Researcher: The target is a DUF1844 domain-containing protein: MQKHEKPKKEIKKEKKEEEKKEEEEKEEERVEEPKLLDDPIKVKDILFMYILSLEGKAWAYLDLVVHPETQKHKKDVGEARLAIDTIDAIYKIIEDHLSPEEKKDIQVRLTNLRLNFVK

The starting design is an 87-residue minibinder: SSDVDRVVNDLTKVVLEGKEKGETALEALKKFKKVLKEHKGSDVNKYAGTFAFNLASSMINYIENGGPLSFEMVMKAVAFAISLIRQ

Predicted complex (target, then binder):
Amino acid sequence: MQKHEKPKKEIKKEKKEEEKKEEEEKEEERVEEPKLLDDPIKVKDILFMYILSLEGKAWAYLDLVVHPETQKHKKDVGEARLAIDTIDAIYKIIEDHLSPEEKKDIQVRLTNLRLNFVK
Amino acid sequence: SSDVDRVVNDLTKVVLEGKEKGETALEALKKFKKVLKEHKGSDVNKYAGTFAFNLASSMINYIENGGPLSFEMVMKAVAFAISLIRQ
Repeated sequence: MQKHEKPKKEIKKEKKEEEKKEEEEKEEERVEEPKLLDDPIKVKDILFMYILSLEGKAWAYLDLVVHPETQKHKKDVGEARLAIDTIDAIYKIIEDHLSPEEKKDIQVRLTNLRLNFVK
Repeated sequence: SSDVDRVVNDLTKVVLEGKEKGETALEALKKFKKVLKEHKGSDVNKYAGTFAFNLASSMINYIENGGPLSFEMVMKAVAFAISLIRQ
């Protein structure tokens, strides 16, 4: 599977900076604003990102890694439980939108979190 | 604000340049995180900035622990972060 096919023949090499003149898009696009995506992200993508974010907070509140935003440890088992329960709830809502591999991976991670929660 | 525009431009630049250069998802996430760290004291909404920084960190940990993540998902994460920052 090739994921590195980028359509770049536009000349947007580095012209993001001189929007000064290029802004003159006579409603055509002499100047192109950089666009990250052709389509809006889907809700399932957002929820997947929430699962990953909550997993990170769960590990941090179990005191197994630092919190990225402070670079300090802080244990709070109540917060860890909330994160774990929320991951499970989100997973149940979106699981039909995931590949078999994605489902297996999230279940393994959730199991690992639960195992570390009881220790 | 000018801080918001600068953060958004920096985030957009690093991910688009990374895509053009064929960077891995991990390389792009590290740059995503670095841009957010460099703007830590800016006028960007602190909740949006903190969420984006934690998301980048969680995605890095996900890949480093064997999680599959495409470059496209990194672009989606950056786009989502931008949407929160511009709110």

Where do they meet?

Modeller: The binder's third helix lies against target Met49, Tyr50 and Leu52, also reaching Arg109 and the loop residues Pro68 and Glu69. Its fourth helix covers target Leu37, Ile41, Asp45 and Phe48, while its first meets target Pro34 and Leu36. All structures and binding changes here are computed, not measured.

Researcher: Is p.Glu20Gln + p.Phe51Thr + p.Ser58Leu + p.Ala79Glu a good idea for the binder?

Modeller: Predicted binding drops sharply, so the start remains our working design. No reliable pose emerges, leaving the cause uncertain. Binder Phe51 originally rests on target Tyr50, Ser58 hydrogen-bonds to target Leu52's backbone, and Ala79 meets target Leu37. The swaps remove that ring and that hydroxyl, and put charge at a nonpolar contact.

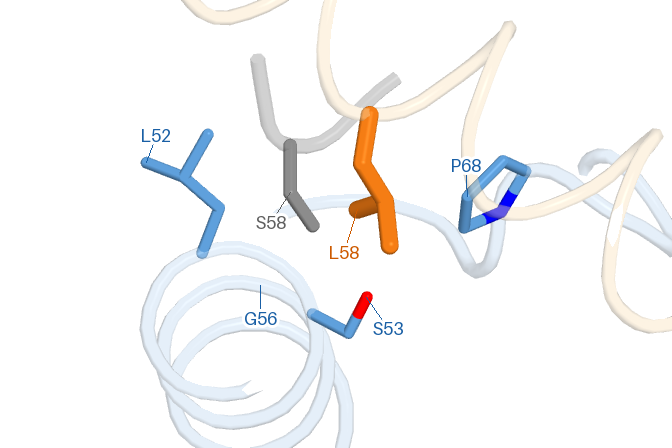
Binder p.Ser58Leu, with the old side chain gray, the new one orange, and target Leu52, Ser53, Gly56 and Pro68 blue. Dashes in these pictures mark polar contacts in a single prediction; only those that persist from model to model count as bonds in the text.

Researcher: How does p.Met75Ala compare with the working design?

Modeller: It probably matches it, and isn't kept. Shortening this fourth-helix side chain gives up packing against target Leu36, but binder Val15 picks up that leucine, perhaps compensating.

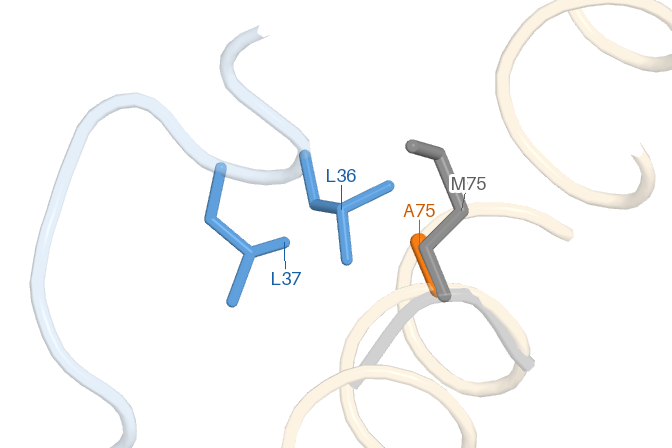
Binder p.Met75Ala with target Leu36 and Leu37.

Researcher: How would you rate p.Leu16Lys + p.Leu55Val + p.Leu69Phe + p.Phe80His?

Modeller: Very harmful, by prediction, and the binder can't be placed with confidence. In the working design, binder Leu16 covers target Pro34 and Leu36, Leu55 meets target Met49, and Phe80 nestles among target Ile41, Ile46, Met49 and Tyr50. Smaller or more polar side chains may suit these greasy surfaces poorly, though no single swap can be blamed.

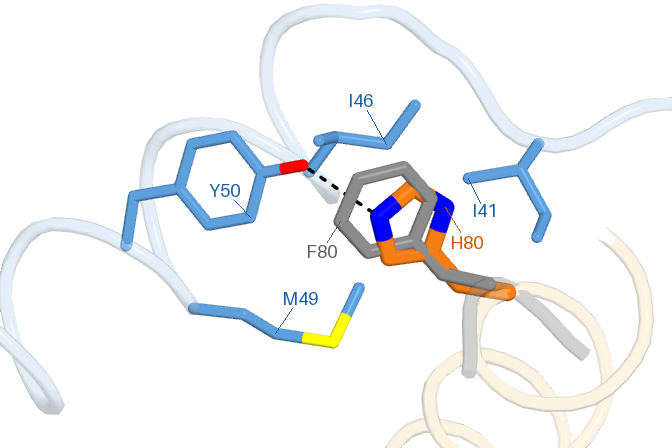
Binder p.Phe80His with target Ile41, Ile46, Met49 and Tyr50.

Researcher: Does p.Lys21Trp help or hurt?

Modeller: Neither, as modelled, so it is set aside. Neither residue at this first-helix position makes lasting contact with the target, so the large ring apparently has nothing to grip.

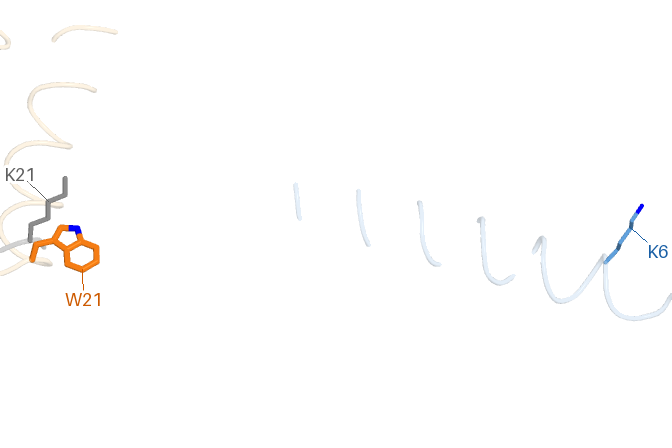
Binder p.Lys21Trp with target Lys6.

Researcher: What is expected from p.Thr12Lys + p.Pro68His + p.Met75Trp + p.Phe80Met?

Modeller: Comparable predicted binding, and the working design stands. Binder Trp75 hydrogen-bonds to target Leu36's backbone, and binder His68 reaches target Glu101. However, binder Met80 retains only target Ile46 and Met49, and binder Leu16 loses its contacts. Gains and losses may cancel.

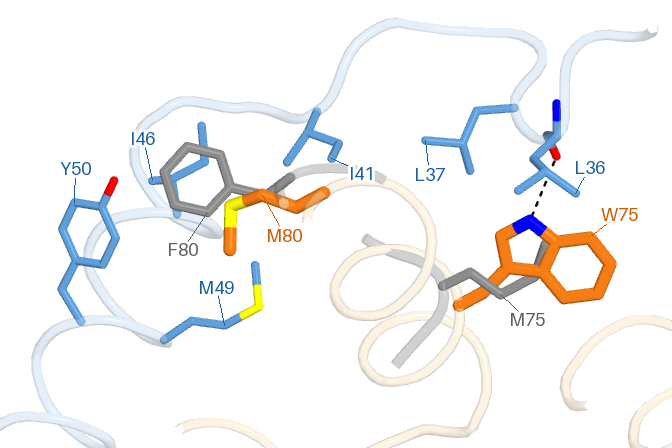
Binder p.Phe80Met + p.Met75Trp with target Leu36, Leu37, Ile41, Ile46, Met49 and Tyr50.

Researcher: Does p.Lys13Gln + p.Lys19Asp + p.Gly22Glu + p.Tyr62Phe tighten or loosen the complex?

Modeller: The modelled complex is about as tight, and nothing carries forward. The first three positions don't engage the target. On the third helix, Phe62 preserves tyrosine's packing against target Phe48, Leu52 and Arg109, suggesting that the ring matters more here than the hydroxyl.

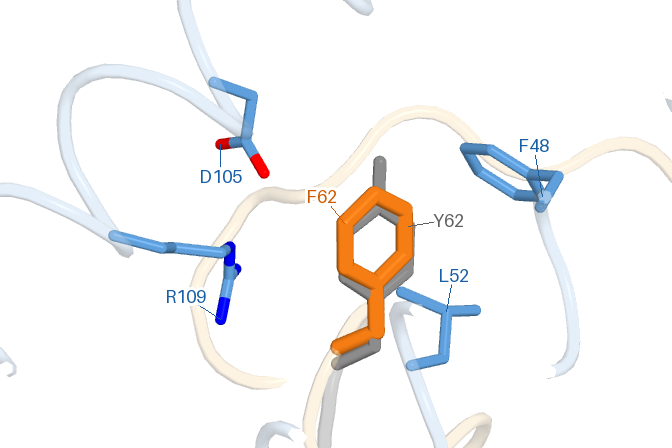
Binder p.Tyr62Phe with target Phe48, Leu52, Asp105 and Arg109.

Researcher: Good idea or bad: p.Leu16Arg + p.Asn54Ser + p.Lys76Leu + p.Ile82Ala?

Modeller: Bad, as predicted binding falls. Binder Leu76 still touches target Asp45 but cannot form lysine's salt bridge, and the shorter Ser54 loses the hydrogen bond to target Glu69. These losses may outweigh a new bond from binder Arg16 to target Lys35's backbone.

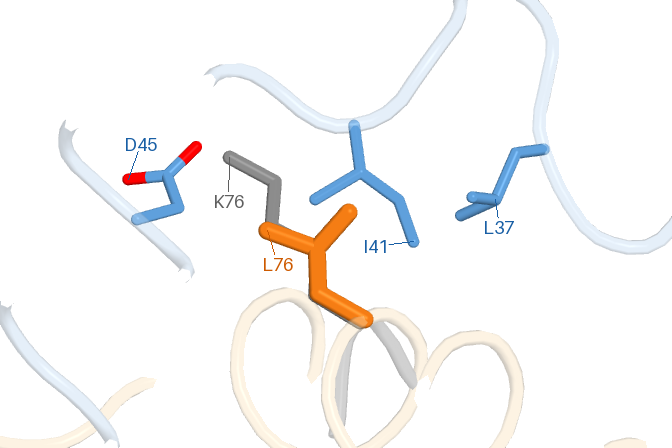
Binder p.Lys76Leu with target Leu37, Ile41 and Asp45.

Researcher: How does p.Ser2Lys + p.Asn61Phe + p.Pro68Lys + p.Met75Ala measure up?

Modeller: It is predicted to outperform the working design, and replaces it. On the third helix, Phe61 lies against target Trp59, where asparagine had no stable partner. In the binder's loop, Pro68 only grazed target Asp105, whereas Lys68 forms a salt bridge with target Glu101. Either could explain the gain, since binder Lys2 has no regular contact and p.Met75Ala alone is neutral.

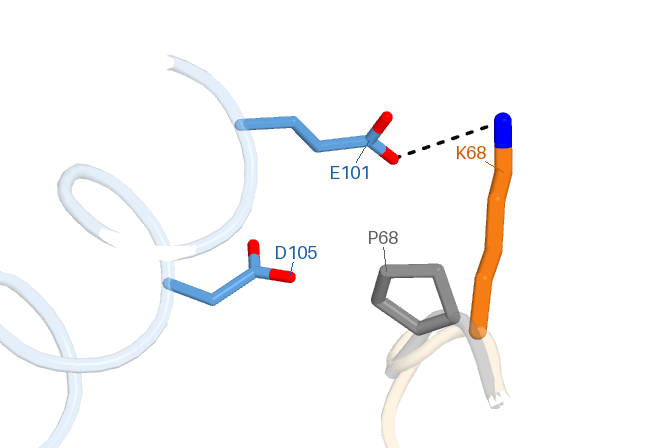
Binder p.Pro68Lys with target Glu101 and Asp105.

Researcher: Rate p.Lys40Arg + p.Met73Phe.

Modeller: Beneficial, the prediction says, and this variant becomes the working design. Binder Met73 touched target Phe48; the broader Phe73 spans target Asp45, Phe48 and Met49, and binder Ala77 now meets that methionine too. The ring plausibly covers this helical surface more fully. Arg40, in a binder loop, merely brushes target Pro68 and Glu69.

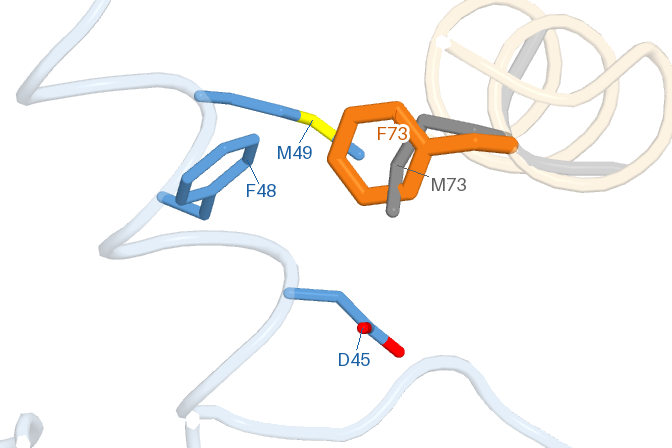
Binder p.Met73Phe with target Asp45, Phe48 and Met49.

Researcher: Does p.Thr50Ser + p.Tyr62Val + p.Asn65Trp + p.Phe80Ile help or hurt?

Modeller: It hurts predicted binding badly. Binder Tyr62 lay against target Leu52, Asp105 and Arg109, hydrogen-bonding to the last two, while valine hardly reaches that patch. Binder Trp65 loses a backbone hydrogen bond to target Arg109, Ile80 loses target Tyr50, and binder positions 50 and 54 release target Glu69. The damage may well be shared.

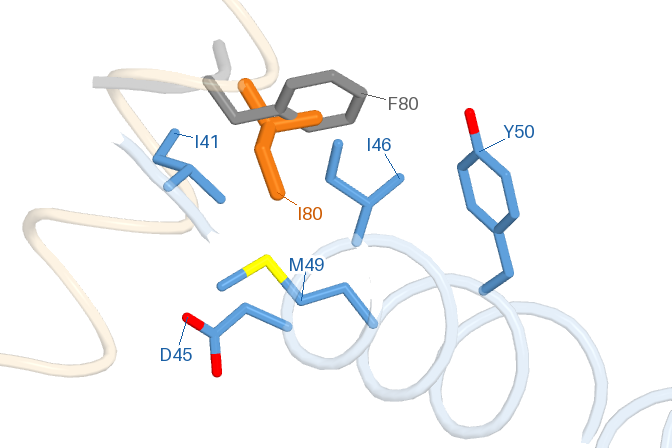
Binder p.Phe80Ile with target Ile41, Ile46, Met49 and Tyr50.

Researcher: What is the outlook for p.Phe80Tyr?

Modeller: Binding is expected to be comparable, so Phe80 stays. Tyrosine keeps the packing against target Ile41, Ile46 and Met49 and hydrogen-bonds to target Tyr50. That bond may only repay the cost of taking the hydroxyl out of water.

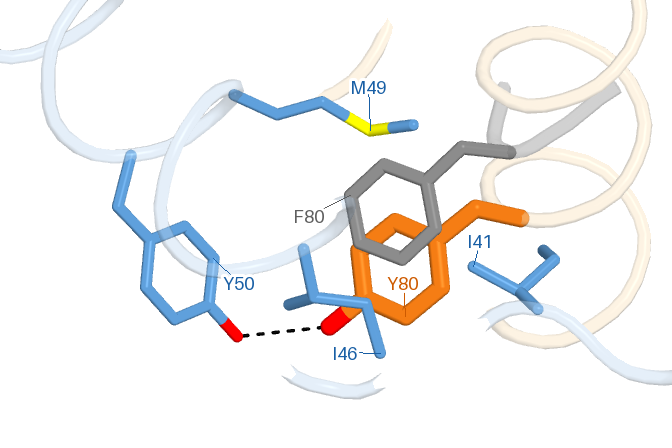
Binder p.Phe80Tyr with target Ile41, Ile46, Met49 and Tyr50.

Researcher: Is the complex tighter or looser with p.Phe51Trp + p.Tyr62Ser + p.Lys76Tyr + p.Arg86Tyr?

Modeller: Much looser, as modelled, and the binder shifts position. Its Trp51 still meets target Tyr50, but Ser62 lacks the ring's packing despite bonding to target Arg109. The tyrosines at binder positions 76 and 86 forfeit salt bridges to target Asp45 and Glu33, respectively. Any of these losses could contribute.

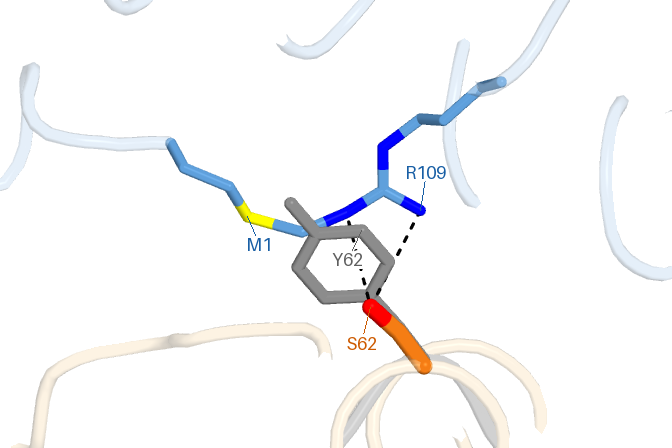
Binder p.Tyr62Ser with target Met1 and Arg109, the old binder overlaid on the new pose.

Researcher: Is p.Tyr62Ile + p.Ile82Phe a good idea?

Modeller: No, predicted affinity drops steeply. Binder Ile62 keeps target Leu52 but loses Asp105 and Arg109, and binder Asn65 also loses its bond to that arginine. New packing between binder Phe82 and target Leu36 doesn't rescue it. A short, branched side chain probably cannot span this patch as a ring does.

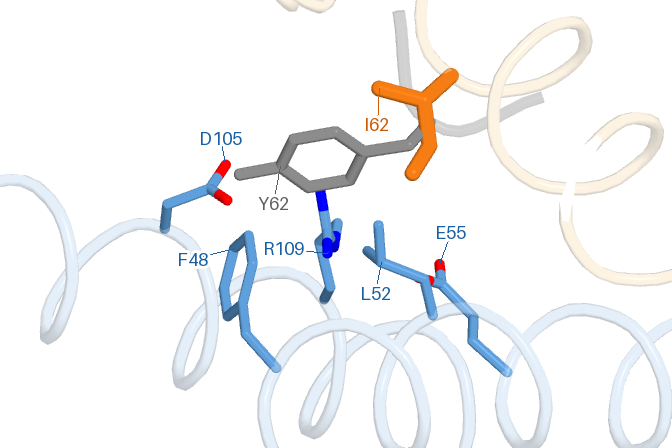
Binder p.Tyr62Ile with target Phe48, Leu52, Asp105 and Arg109.

Researcher: Evaluate p.Asn65Thr against the working design.

Modeller: It is predicted to do far better, and is carried forward. This third-helix residue keeps its backbone hydrogen bond to target Arg109 and adds another through the threonine hydroxyl. The swap alone earns the credit, plausibly by holding the flexible arginine more securely.

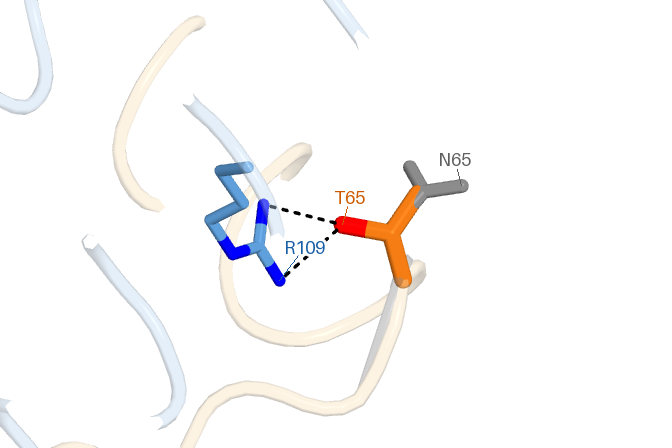
Binder p.Asn65Thr with target Arg109.

Researcher: What rating does p.Phe53Tyr + p.Phe73Asn + p.Lys76Glu + p.Phe80Leu get?

Modeller: Strongly harmful to computed binding. Binder Asn73 loses the ring's contacts, Leu80 retains only target Met49, and Glu76 puts negative charge beside target Asp45, where lysine formed a salt bridge. Lost packing and repulsion probably overwhelm the added contact between binder Tyr53 and target Glu69.

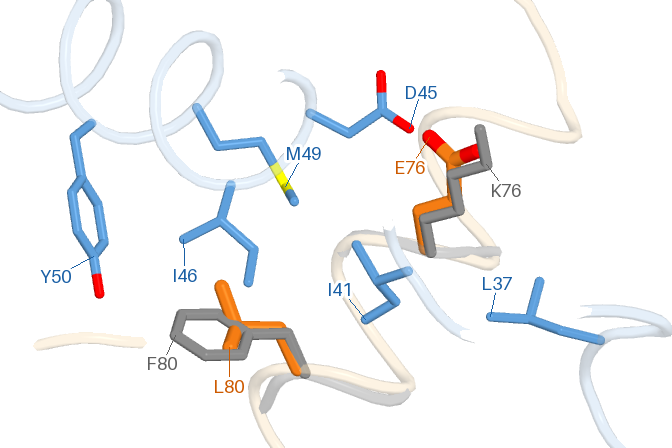
Binder p.Lys76Glu + p.Phe80Leu with target Leu37, Asp45, Ile46, Met49 and Tyr50.

Researcher: Does p.Arg40Lys help or hurt?

Modeller: Neither, by prediction, so Arg40 stays. Both side chains only skim target Glu69. Because this reverses p.Lys40Arg at no evident cost, it points to p.Met73Phe as the source of that pair's gain.

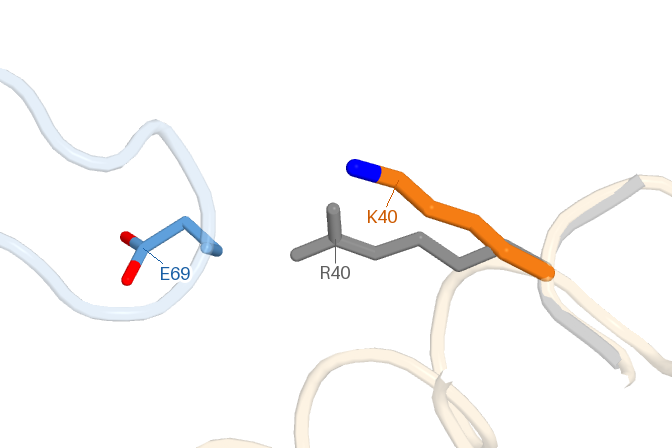
Binder p.Arg40Lys with target Glu69, the old binder overlaid on the new pose.

Researcher: Which design comes out best?

Modeller: The one carrying p.Ser2Lys + p.Lys40Arg + p.Asn61Phe + p.Asn65Thr + p.Pro68Lys + p.Met73Phe + p.Met75Ala. It is predicted to bind far better than the start, with a confidently modelled interface.

Its sequence is: SKDVDRVVNDLTKVVLEGKEKGETALEALKKFKKVLKEHRGSDVNKYAGTFAFNLASSMIFYIETGGKLSFEFVAKAVAFAISLIRQ

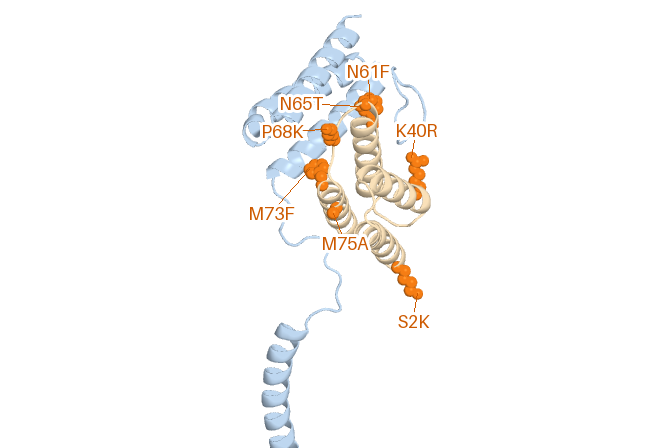
The final complex, with the target pale blue, the binder pale orange and side chains that differ from the start as orange spheres.

Researcher: So what does this target want from a binder?

Modeller: The predictions favor aromatic packing bordered by well-matched polar groups. On the binder's fourth helix, that means phenylalanine at 73 and phenylalanine or tyrosine at 80, covering the hydrophobic surface around target Met49; methionine at 80 is tolerated in one combination. On the third helix, they favor an aromatic ring at 62 and threonine at 65, both engaging target Arg109. Binder Lys76 complements target Asp45, while binder Phe61 and Lys68, supported only together, suit target Trp59 and Glu101. Binder positions 21, 40 and 75 appear more forgiving.

The predictions argue against shrinking binder residue 62, removing the positive charge at 76, or putting smaller polar side chains on the hydrophobic face, though each of those warnings rests on variants with several swaps.